# Mutations in a nanobody directed at an Rrf2 family regulator

The target was an Rrf2 family transcriptional regulator from an unclassified Hyphomonas.

Target sequence: MRLTSFTDYGLRMLMRMAAAPDCSLSTAQLSEEFGLSRNHLAKIMQRLVEAGVVTTRRGAGGGARLVTAPQNLKLGDLVEILEDGQALVECFANGGGSCSIIRHCRLRTRLQSAGDAFLADLNQSTLADISLASTKI

Starting nanobody, numbered sequentially rather than by an antibody scheme: QVQLQESGGGLVQAGGSLRLSCAASGITLSDLNAAWYRQTPGKQRERIAIIFSSGIRFYVDSVKGRFTISRDDAKNTMYLQMNSLIPEDTAVYYCNLRNYDSGRRQRFWGRGTQVTVSS

The predicted pose of the binder on its target:
């Protein structure tokens, strides 16, 4: 199973925030720590802010922090948000449901079930369960 | 014994608003991920909005800024407020509950409610 790099870095950012939930982290700090361009980080942050996972403030002492306690954030739900709600199985992503062969395909049913199992397995952990107090990335 | 009852569909002119409701019985809605799907004839059911058990909400791009998912825990009811409706929003709308906790893979569906947006 392979997650997008967007999701991979998104999860790392969330784990970093969860390690210090009382601290606001600046986009500059996160960009430096991860070696990630500010533009790429901004897109990930926008997704998380729009979903209500993260809040941001501008100005002195500003930055990003989690809206909800890490123990309330299930890992599979976060992956689903970061993948933009797309099916984890790409053969369904292009509106293939209009094709009669794909509509009745046993392969589609099996792959959808496997995607559900993947998310269900990840939801056995919360962000708190996987977060680290370490500052090393 | 889990039952989901959608209501609030109907005919509305373009630019209008509707509020869909999904009342749940036999299961506590706030413990689960709850979503609205829609389906047009000949196409797959599309998830358009989800409210996670954590309260986090997520929308597909085609409805962002126009639709709002919410829930009322006291009434065990989920809502979809649909504003600025366009003819492309015409579909059967379904509520859905998903339980992925502890490795579970439970899905529950309502019967659907028709929304028709006239030009």
């Amino acid at each position: 199973m392979r997650l997008t790099s967007f999701t991979d870095y998104g999860l790392r950012m969330l784990m970093r925030m969860a390690a210090a939930p009382d601290c606001s982290l600046s986009t500059a700090q996160l960009s430096e720590e991860f070696g990630l361009s500010r533009n790429h980080l901004a897109k990930i942050m926008q997704r998380l802010v729009e979903a209500g996972v993260v809040t941001t403030r501008r100005g002195a002492g500003g930055g990003a922090r989690l809206v909800t306690a890490p123990q309330n954030l299930k890992l599979g739900d976060l992956v689903e948000i970061l993948e933009d709600g797309q099916a984890l199985v790409e053969c369904f992503a292009n509106g293939g449901g209009s094709c009669s062969i794909i509509r009745h395909c046993r392969l589609r049913t099996r792959l959808q079930s496997a995607g559900d199992a993947f998310l269900a397995d990840l939801n056995q952990s919360t962000l708190a369960d996987i977060s680290l107090a370490s500052t090393k990335i | 014994q889990v039952q989901l009852q959608e209501s609030g569909g109907g005919l509305v002119q373009a630019g209008g608003s509707l509020r869909l409701s999904c009342a749940a019985s036999g299961i506590t809605l706030s413990d689960l991920n709850a979503a609205w799907y829609r389906q047009t004839p000949g196409k797959q059911r599309e998830r358009i909005a989800i409210i996670f058990s954590s309260g986090i909400r997520f929308y597909v791009d085609s409805v962002k800024g126009r639709f709002t998912i919410s829930r009322d825990d006291a009434k065990n009811t989920m809502y979809l407020q649909m504003n600025s409706l366009i003819p492309e929003d015409t579909a059967v709308y379904y509520c859905n509950l998903r339980n992925y906790d502890s490795g579970r893979r439970q899905r529950f569906w309502g019967r659907g409610t028709q929304v028709t947006v006239s030009s």

Every statement about binding rests on a prediction of the interface, with structures and outcomes alike computed rather than measured.

## Trial 1: Ser102→Ala

The starting nanobody served as the first reference, and its CDR3 residue Ser102 grazed target Gln124. With alanine there, predicted binding was essentially unchanged, and the mutation was not kept. Ala102 made no persistent contact, suggesting that the hydroxyl had contributed little.

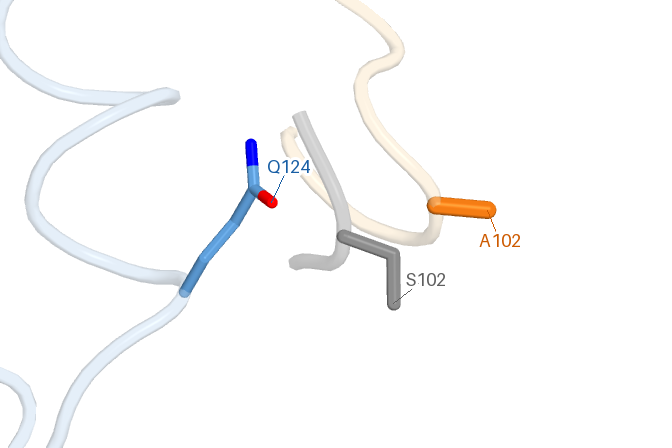
Ser102→Ala near target Gln124, with the old side chain in gray, the new one in orange and the target residue in blue. Only one of the repeated predictions is pictured each time, with dashes for its possible hydrogen bonds; the description keeps to bonds found in a majority of the models.

## Trial 2: Ser53→Arg

Ser53, in CDR2, lay at the margin of contact with target Lys74. The modelled interface deteriorated sharply on mutation to arginine, so serine stayed. Arg53 formed a salt bridge with target Asp77 but also brought its positive charge close to Lys74. Repulsion, perhaps with crowding, probably outweighed the new ion pair.

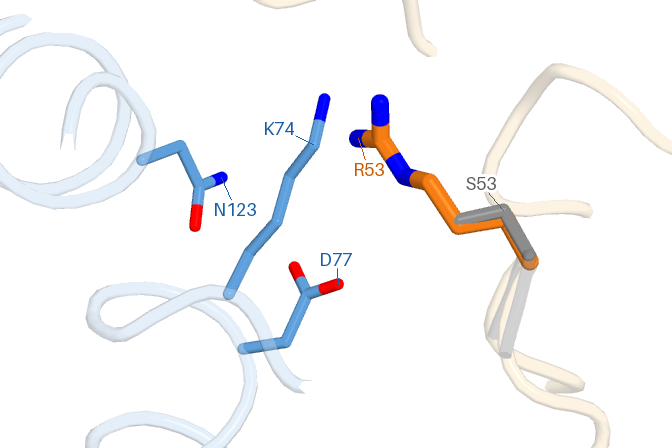
Ser53→Arg with target Lys74, Asp77 and Asn123.

## Trial 3: Ile56→Val + Arg57→Asp + Arg98→Asn

In CDR2, Ile56 rested against target Ala51, Val53 and Leu73, while Arg57 brushed target Glu50 and Ala51. Arg98 of CDR3 formed a salt bridge with target Glu80. Computed binding went down steeply for the triple mutant, which was discarded. It could not be placed reliably on the target. Loss of the salt bridge and reduced hydrophobic contact were both plausible causes, but could not be separated.

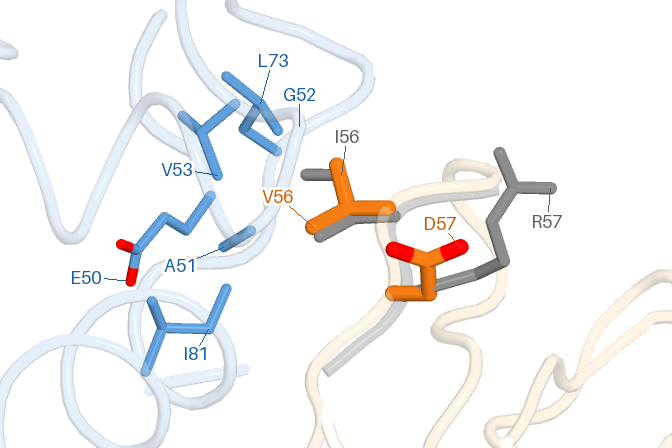
Ile56→Val + Arg57→Asp with target Glu50, Ala51, Val53 and Leu73.

## Trial 4: Phe52→Arg + Gly103→Leu + Arg105→His

Phe52 of CDR2 lay across target Asp77, Glu80 and Ile81. In CDR3, Gly103 skimmed target Ala120 and Gln124, and Arg105 ran along target Asp116, Ala117 and Ala120. Together the mutations were predicted to destabilize the complex severely, and the reference stood. No dependable binding orientation emerged. Two packing side chains had been replaced and a flexible glycine lost, and any of these changes might have been responsible.

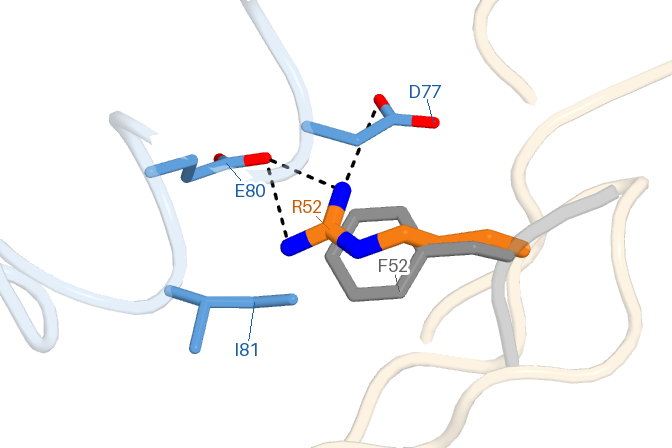
Phe52→Arg with target Asp77, Glu80 and Ile81.

## Trial 5: Phe52→Ile

Here Phe52 alone was replaced, exchanging the ring that covered target Asp77, Glu80 and Ile81 for a branched aliphatic group. Predicted affinity decreased greatly, and phenylalanine was retained. The variant had no well-defined position on the target. Hydrophobicity alone seemed insufficient, perhaps because a broad, flat ring fitted this helical surface in a way isoleucine could not.

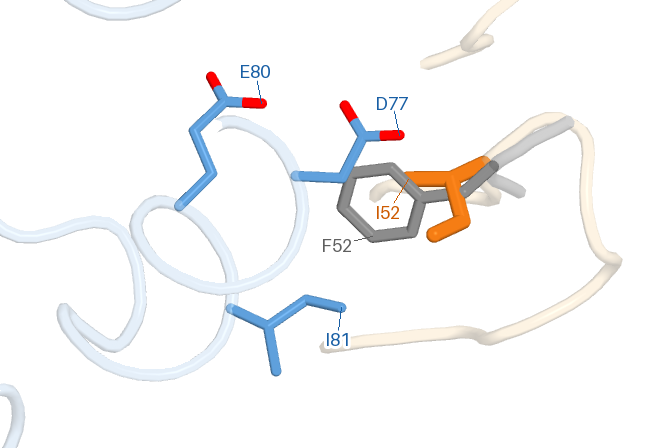
Phe52→Ile with target Asp77, Glu80 and Ile81.

## Trial 6: Phe58→Arg

Phe58, in CDR2, sat against target Arg47, Ile81 and Asp84. Arginine improved the modelled interface, and this variant became the reference. Arg58 packed against target Ala51 and Ile81 and formed a salt bridge with Asp84. Its aliphatic stem probably preserved nonpolar contact while its charged tip paired with the carboxylate, apparently outweighing the nearby like charge of target Arg47.

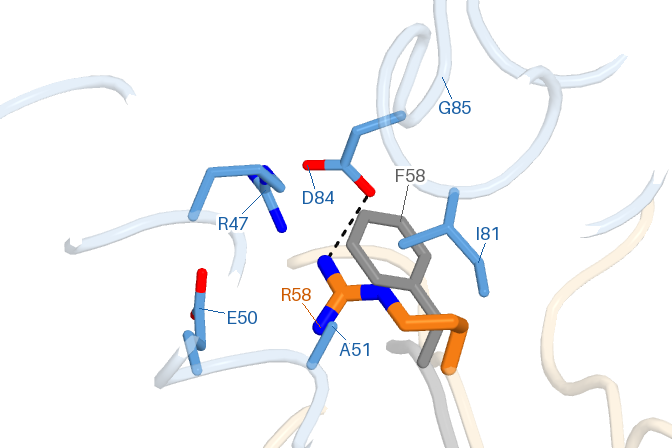
Phe58→Arg with target Arg47, Glu50, Ala51, Ile81 and Asp84.

## Trial 7: Arg57→Thr

The neighbouring CDR2 residue, Arg57, made only glancing contact with target Ala51. Threonine left computed binding about level and was not adopted in this trial. Thr57 touched Ala51 just as lightly, so the long, charged side chain appeared dispensable.

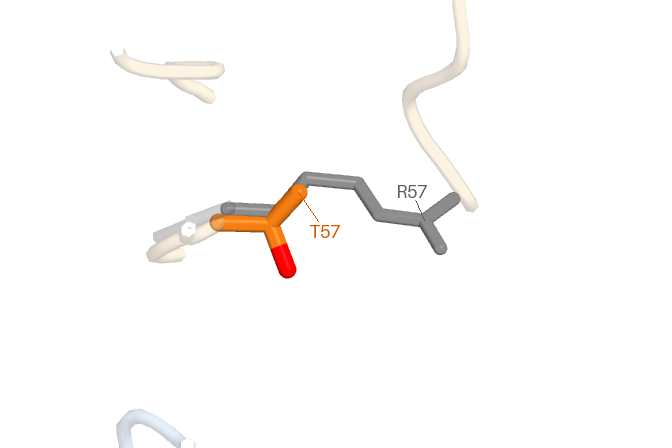
Arg57→Thr, with no target residue close enough to be drawn.

## Trial 8: Ser53→Thr + Arg58→Tyr + Arg107→Asp

In the reference, Ser53 grazed target Lys74 and Asp77, Arg58 paired with target Asp84, and Arg107 of CDR3 paired with target Asp116. Predicted binding was reduced by the combination, which was set aside.

Thr53 brushed Lys74. Tyr58 packed against target Arg47, Ala51, Ile81 and Asp84, offering the last a hydrogen bond instead of a salt bridge. Asp107 had no stable contact, although binder Arg105 took over the pairing with Asp116. Binder Gln44, Phe52 and Ile56 also lost their packing against target Arg108, Glu80 and Ile81, respectively. Removing positive charges that faced acidic residues was a likely cost, though no mutation was isolated.

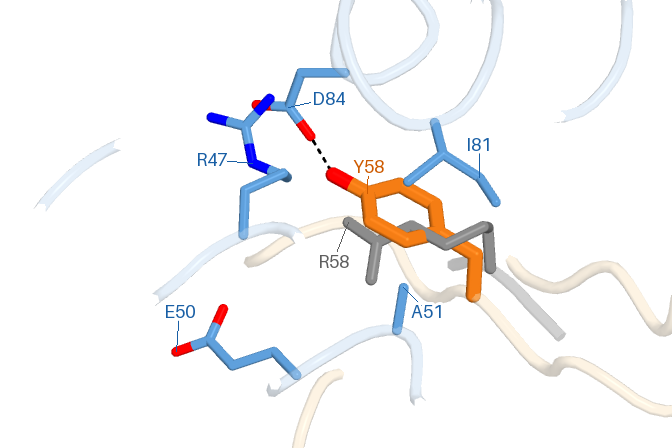
Arg58→Tyr with target Arg47, Ala51, Ile81 and Asp84.

## Trial 9: Phe52→Lys

Lysine was substituted for the CDR2 ring that still lay on target Asp77, Glu80 and Ile81. A large decrease in predicted affinity followed, and the reference was kept. The prediction settled on no trustworthy arrangement of the complex. Despite the two acidic neighbours, a flexible cation seemed unable to replace aromatic packing.

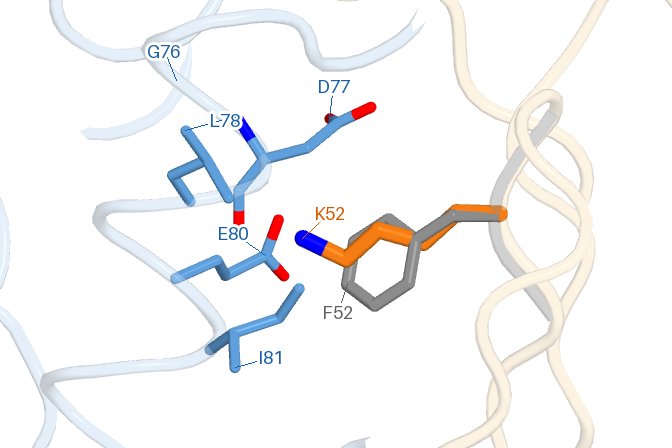
Phe52→Lys, laid onto the reference pose, with target Asp77, Glu80 and Ile81.

## Trial 10: Ser54→Ala + Ile56→Pro + Arg57→Thr

All three mutations fell in CDR2. Ser54 lightly touched target Asn72 and Leu73, Ile56 rested on target Ala51, Val53 and Ile81, and Arg57 grazed Ala51. The set was predicted to stabilize the complex and joined Arg58 in the new reference.

Ala54 skimmed target Thr68, Asn72 and Leu73, Pro56 stayed against Val53 and Ile81, and the backbone of Thr57 hydrogen-bonded to that of Ala51. Binder Gln44 lost its packing against target Arg108. Since Arg57→Thr alone had been neutral, the gain probably required at least one of the other mutations. Proline may have held the backbone in a shape suited to the new bond, but it was not tested alone.

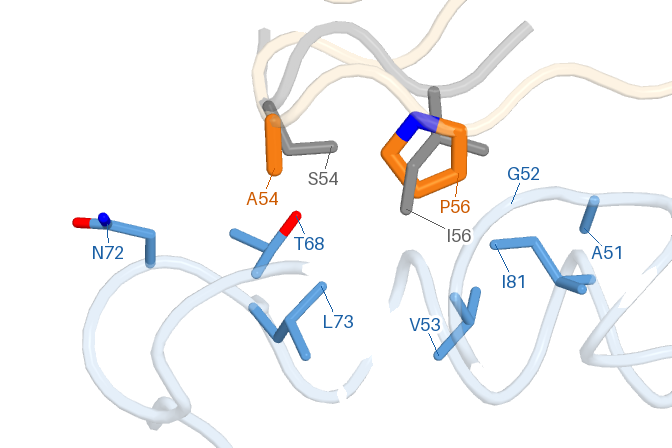
Ser54→Ala + Ile56→Pro with target Ala51, Val53, Thr68, Asn72, Leu73 and Ile81.

## Trial 11: Asp31→Glu

Asp31 of CDR1 only just reached target Lys74. Lengthening it to glutamate made no appreciable difference to predicted affinity, and aspartate remained. Glu31 was equally marginal, probably too peripheral for a firm ion pair, although binder Asp101 gained packing against Lys74.

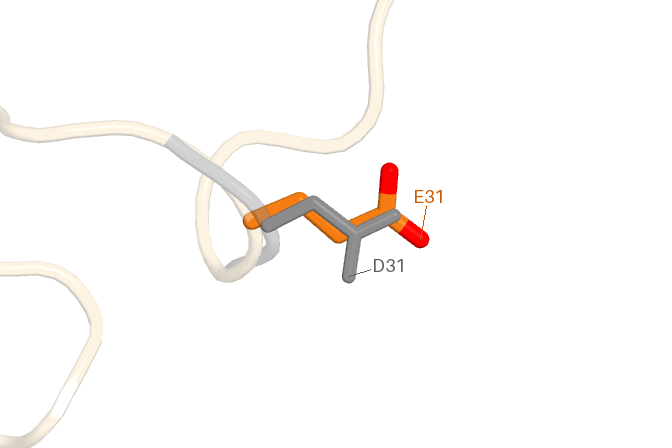
Asp31→Glu, with no target residue near enough to appear.

## Trial 12: Asp31→Glu + Leu32→Asn + Ser102→Gly

Apart from the light touch of Asp31 on target Lys74, these sites were free: neither Leu32 in CDR1 nor Ser102 in CDR3 consistently met the target. The modelled interface was about as good after mutation as before, and the reference stood. None of the new residues made lasting contact, which probably explained the tolerance.

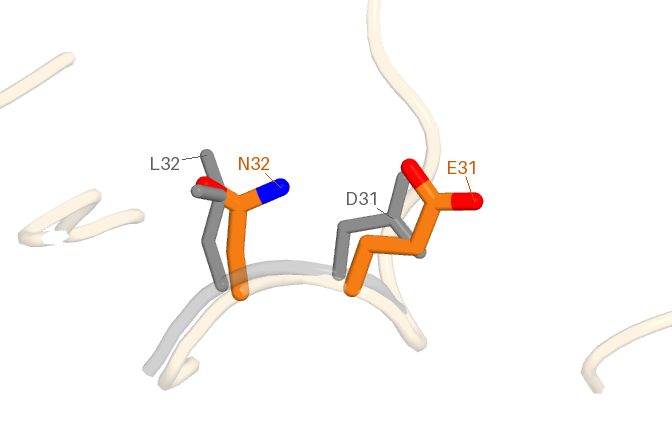
Asp31→Glu + Leu32→Asn, with no target residue within drawing range.

## Trial 13: Phe52→Asn + Arg58→Trp + Arg98→Asp

Phe52 covered target Asp77, Glu80 and Ile81, and Arg98 paired with Glu80. Arg58 by now formed salt bridges with both Glu50 and Asp84 of the target. Replacing all three greatly reduced predicted binding, and nothing was carried forward. No reliable complex was obtained. The loss of the ring, the removal of the salt bridges and a new carboxylate at a position that had faced Glu80 could each have contributed.

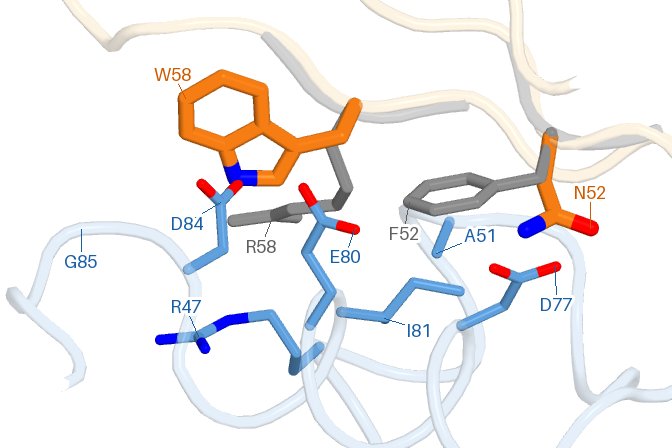
Phe52→Asn + Arg58→Trp, laid onto the reference pose, with target Arg47, Asp77, Glu80, Ile81 and Asp84.

## Trial 14: Phe52→Ile + Ser53→Asn + Ala54→Thr

Three consecutive CDR2 residues were changed. Phe52 packed against the target helix bearing Asp77, Glu80 and Ile81, Ser53 brushed target Lys74 and Asp77, and Ala54 skirted target Thr68, Asn72 and Leu73. Computed binding dropped far below that of the reference, which was retained. The variant's placement was too uncertain to assign contacts. Phe52→Ile had been very damaging alone and might have sufficed here, leaving the other two mutations unresolved.

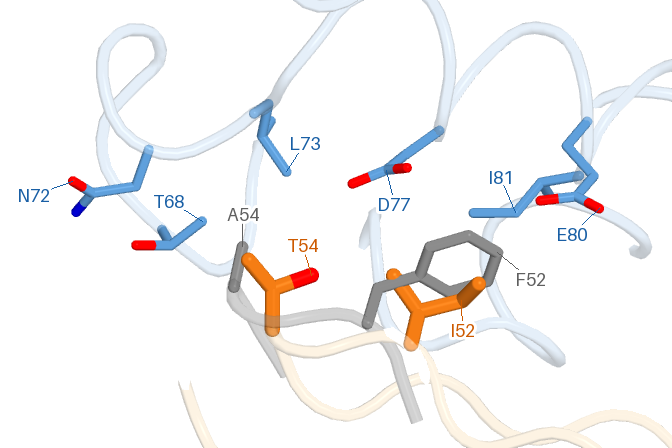
Phe52→Ile + Ala54→Thr with target Thr68, Asn72, Leu73, Asp77, Glu80 and Ile81.

## Trial 15: Arg104→Lys

Arg104, in CDR3, had slight contact with target Ala120. Predicted binding was effectively the same with lysine, so arginine stayed. Lys104 preserved both the charge and the faint contact, consistent with little role for the guanidinium group itself.

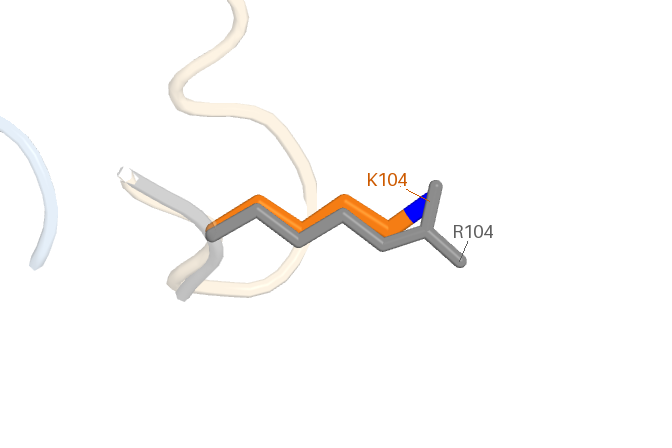
Arg104→Lys, with no target residue close enough to show.

## Trial 16: Asn33→His + Thr57→Ala + Arg98→Gly

Asn33 of CDR1 hydrogen-bonded to target Asp77, Thr57 made its backbone bond with target Ala51, and Arg98 paired with target Glu80. The modelled interface deteriorated markedly, and the mutations were rejected.

His33 kept the hydrogen bond and also packed against Asp77, while Ala57 preserved the backbone bond. Gly98, however, no longer engaged the target. Binder Arg58 also lost its salt bridge to target Glu50, and binder Tyr100 its hydrogen bond to target Asp116. This pointed to Arg98→Gly, which removed an ion pair and may have loosened CDR3, although the trial did not isolate it.

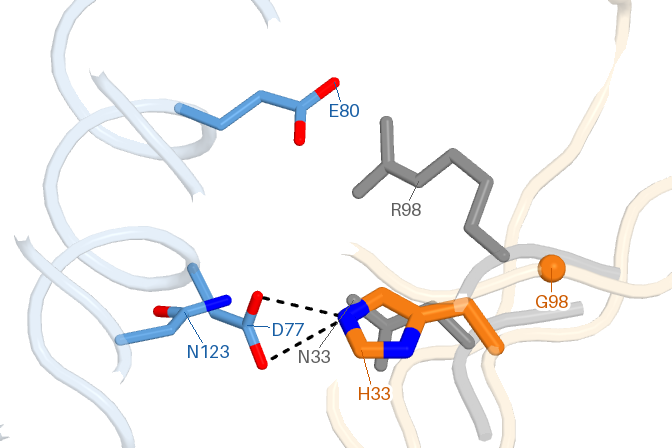
Asn33→His + Arg98→Gly with target Asp77, Glu80 and Asn123.

## Trial 17: Ser102→Gly

Ser102 of CDR3 had no regular partner on the target. Computed binding held roughly steady with glycine, and the reference was unaltered. Gly102 likewise made no sustained contact, suggesting, as alanine had, that the serine side chain mattered little.

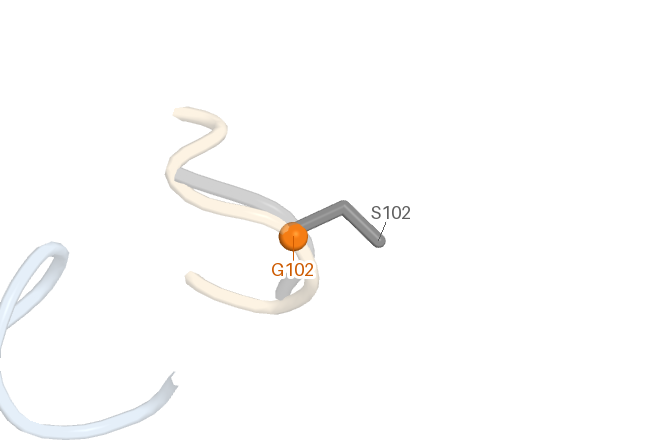
Ser102→Gly, with no target residue near enough to be drawn.

## The resulting design

The best design overall was the reference established in trial 10, carrying Ser54→Ala + Ile56→Pro + Arg57→Thr + Phe58→Arg, all in CDR2. Its predicted binding was greatly improved over the start, and its interface was modelled with confidence.

Final sequence: QVQLQESGGGLVQAGGSLRLSCAASGITLSDLNAAWYRQTPGKQRERIAIIFSAGPTRYVDSVKGRFTISRDDAKNTMYLQMNSLIPEDTAVYYCNLRNYDSGRRQRFWGRGTQVTVSS

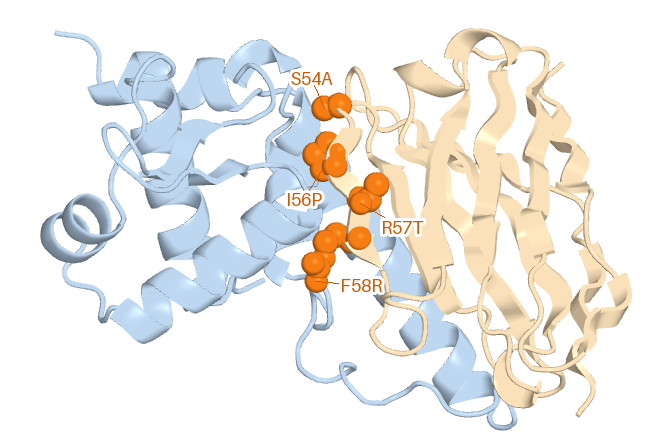
The whole final complex, with the target in pale blue, the binder in pale orange and the side chains that differ from the start as orange spheres.

## What the predictions favored

The predictions favored a binder that covered the target's Asp77, Glu80 and Ile81 with phenylalanine at position 52 and met the surrounding acidic residues with well-placed arginines. Binder Arg58, which paired with target Glu50 and Asp84 while retaining nonpolar contact, gave the only gain traced to a single mutation. Binder Arg98, opposite Glu80, also appeared important, though it was only changed in combinations. Binder Ala54, Pro56 and Thr57 were favored as a set, providing compact packing and a backbone hydrogen bond to target Ala51.

Other contacts were present in the final model but not tested individually. Binder Tyr100, Arg105 and Arg107 engaged the target helix around Asp116 through packing, hydrogen bonds and a salt bridge. Binder Asn33 hydrogen-bonded to target Asp77, binder Asp101 paired with target Lys74, and the nanobody's own framework Arg47 paired with target Glu80.

The predictions argued against isoleucine or lysine at binder position 52, against arginine at position 53 beside target Lys74, and against combinations that removed the arginines facing acidic residues. The substitutions tried at peripheral binder positions 31, 32, 102 and 104 were tolerated but brought no computed gain.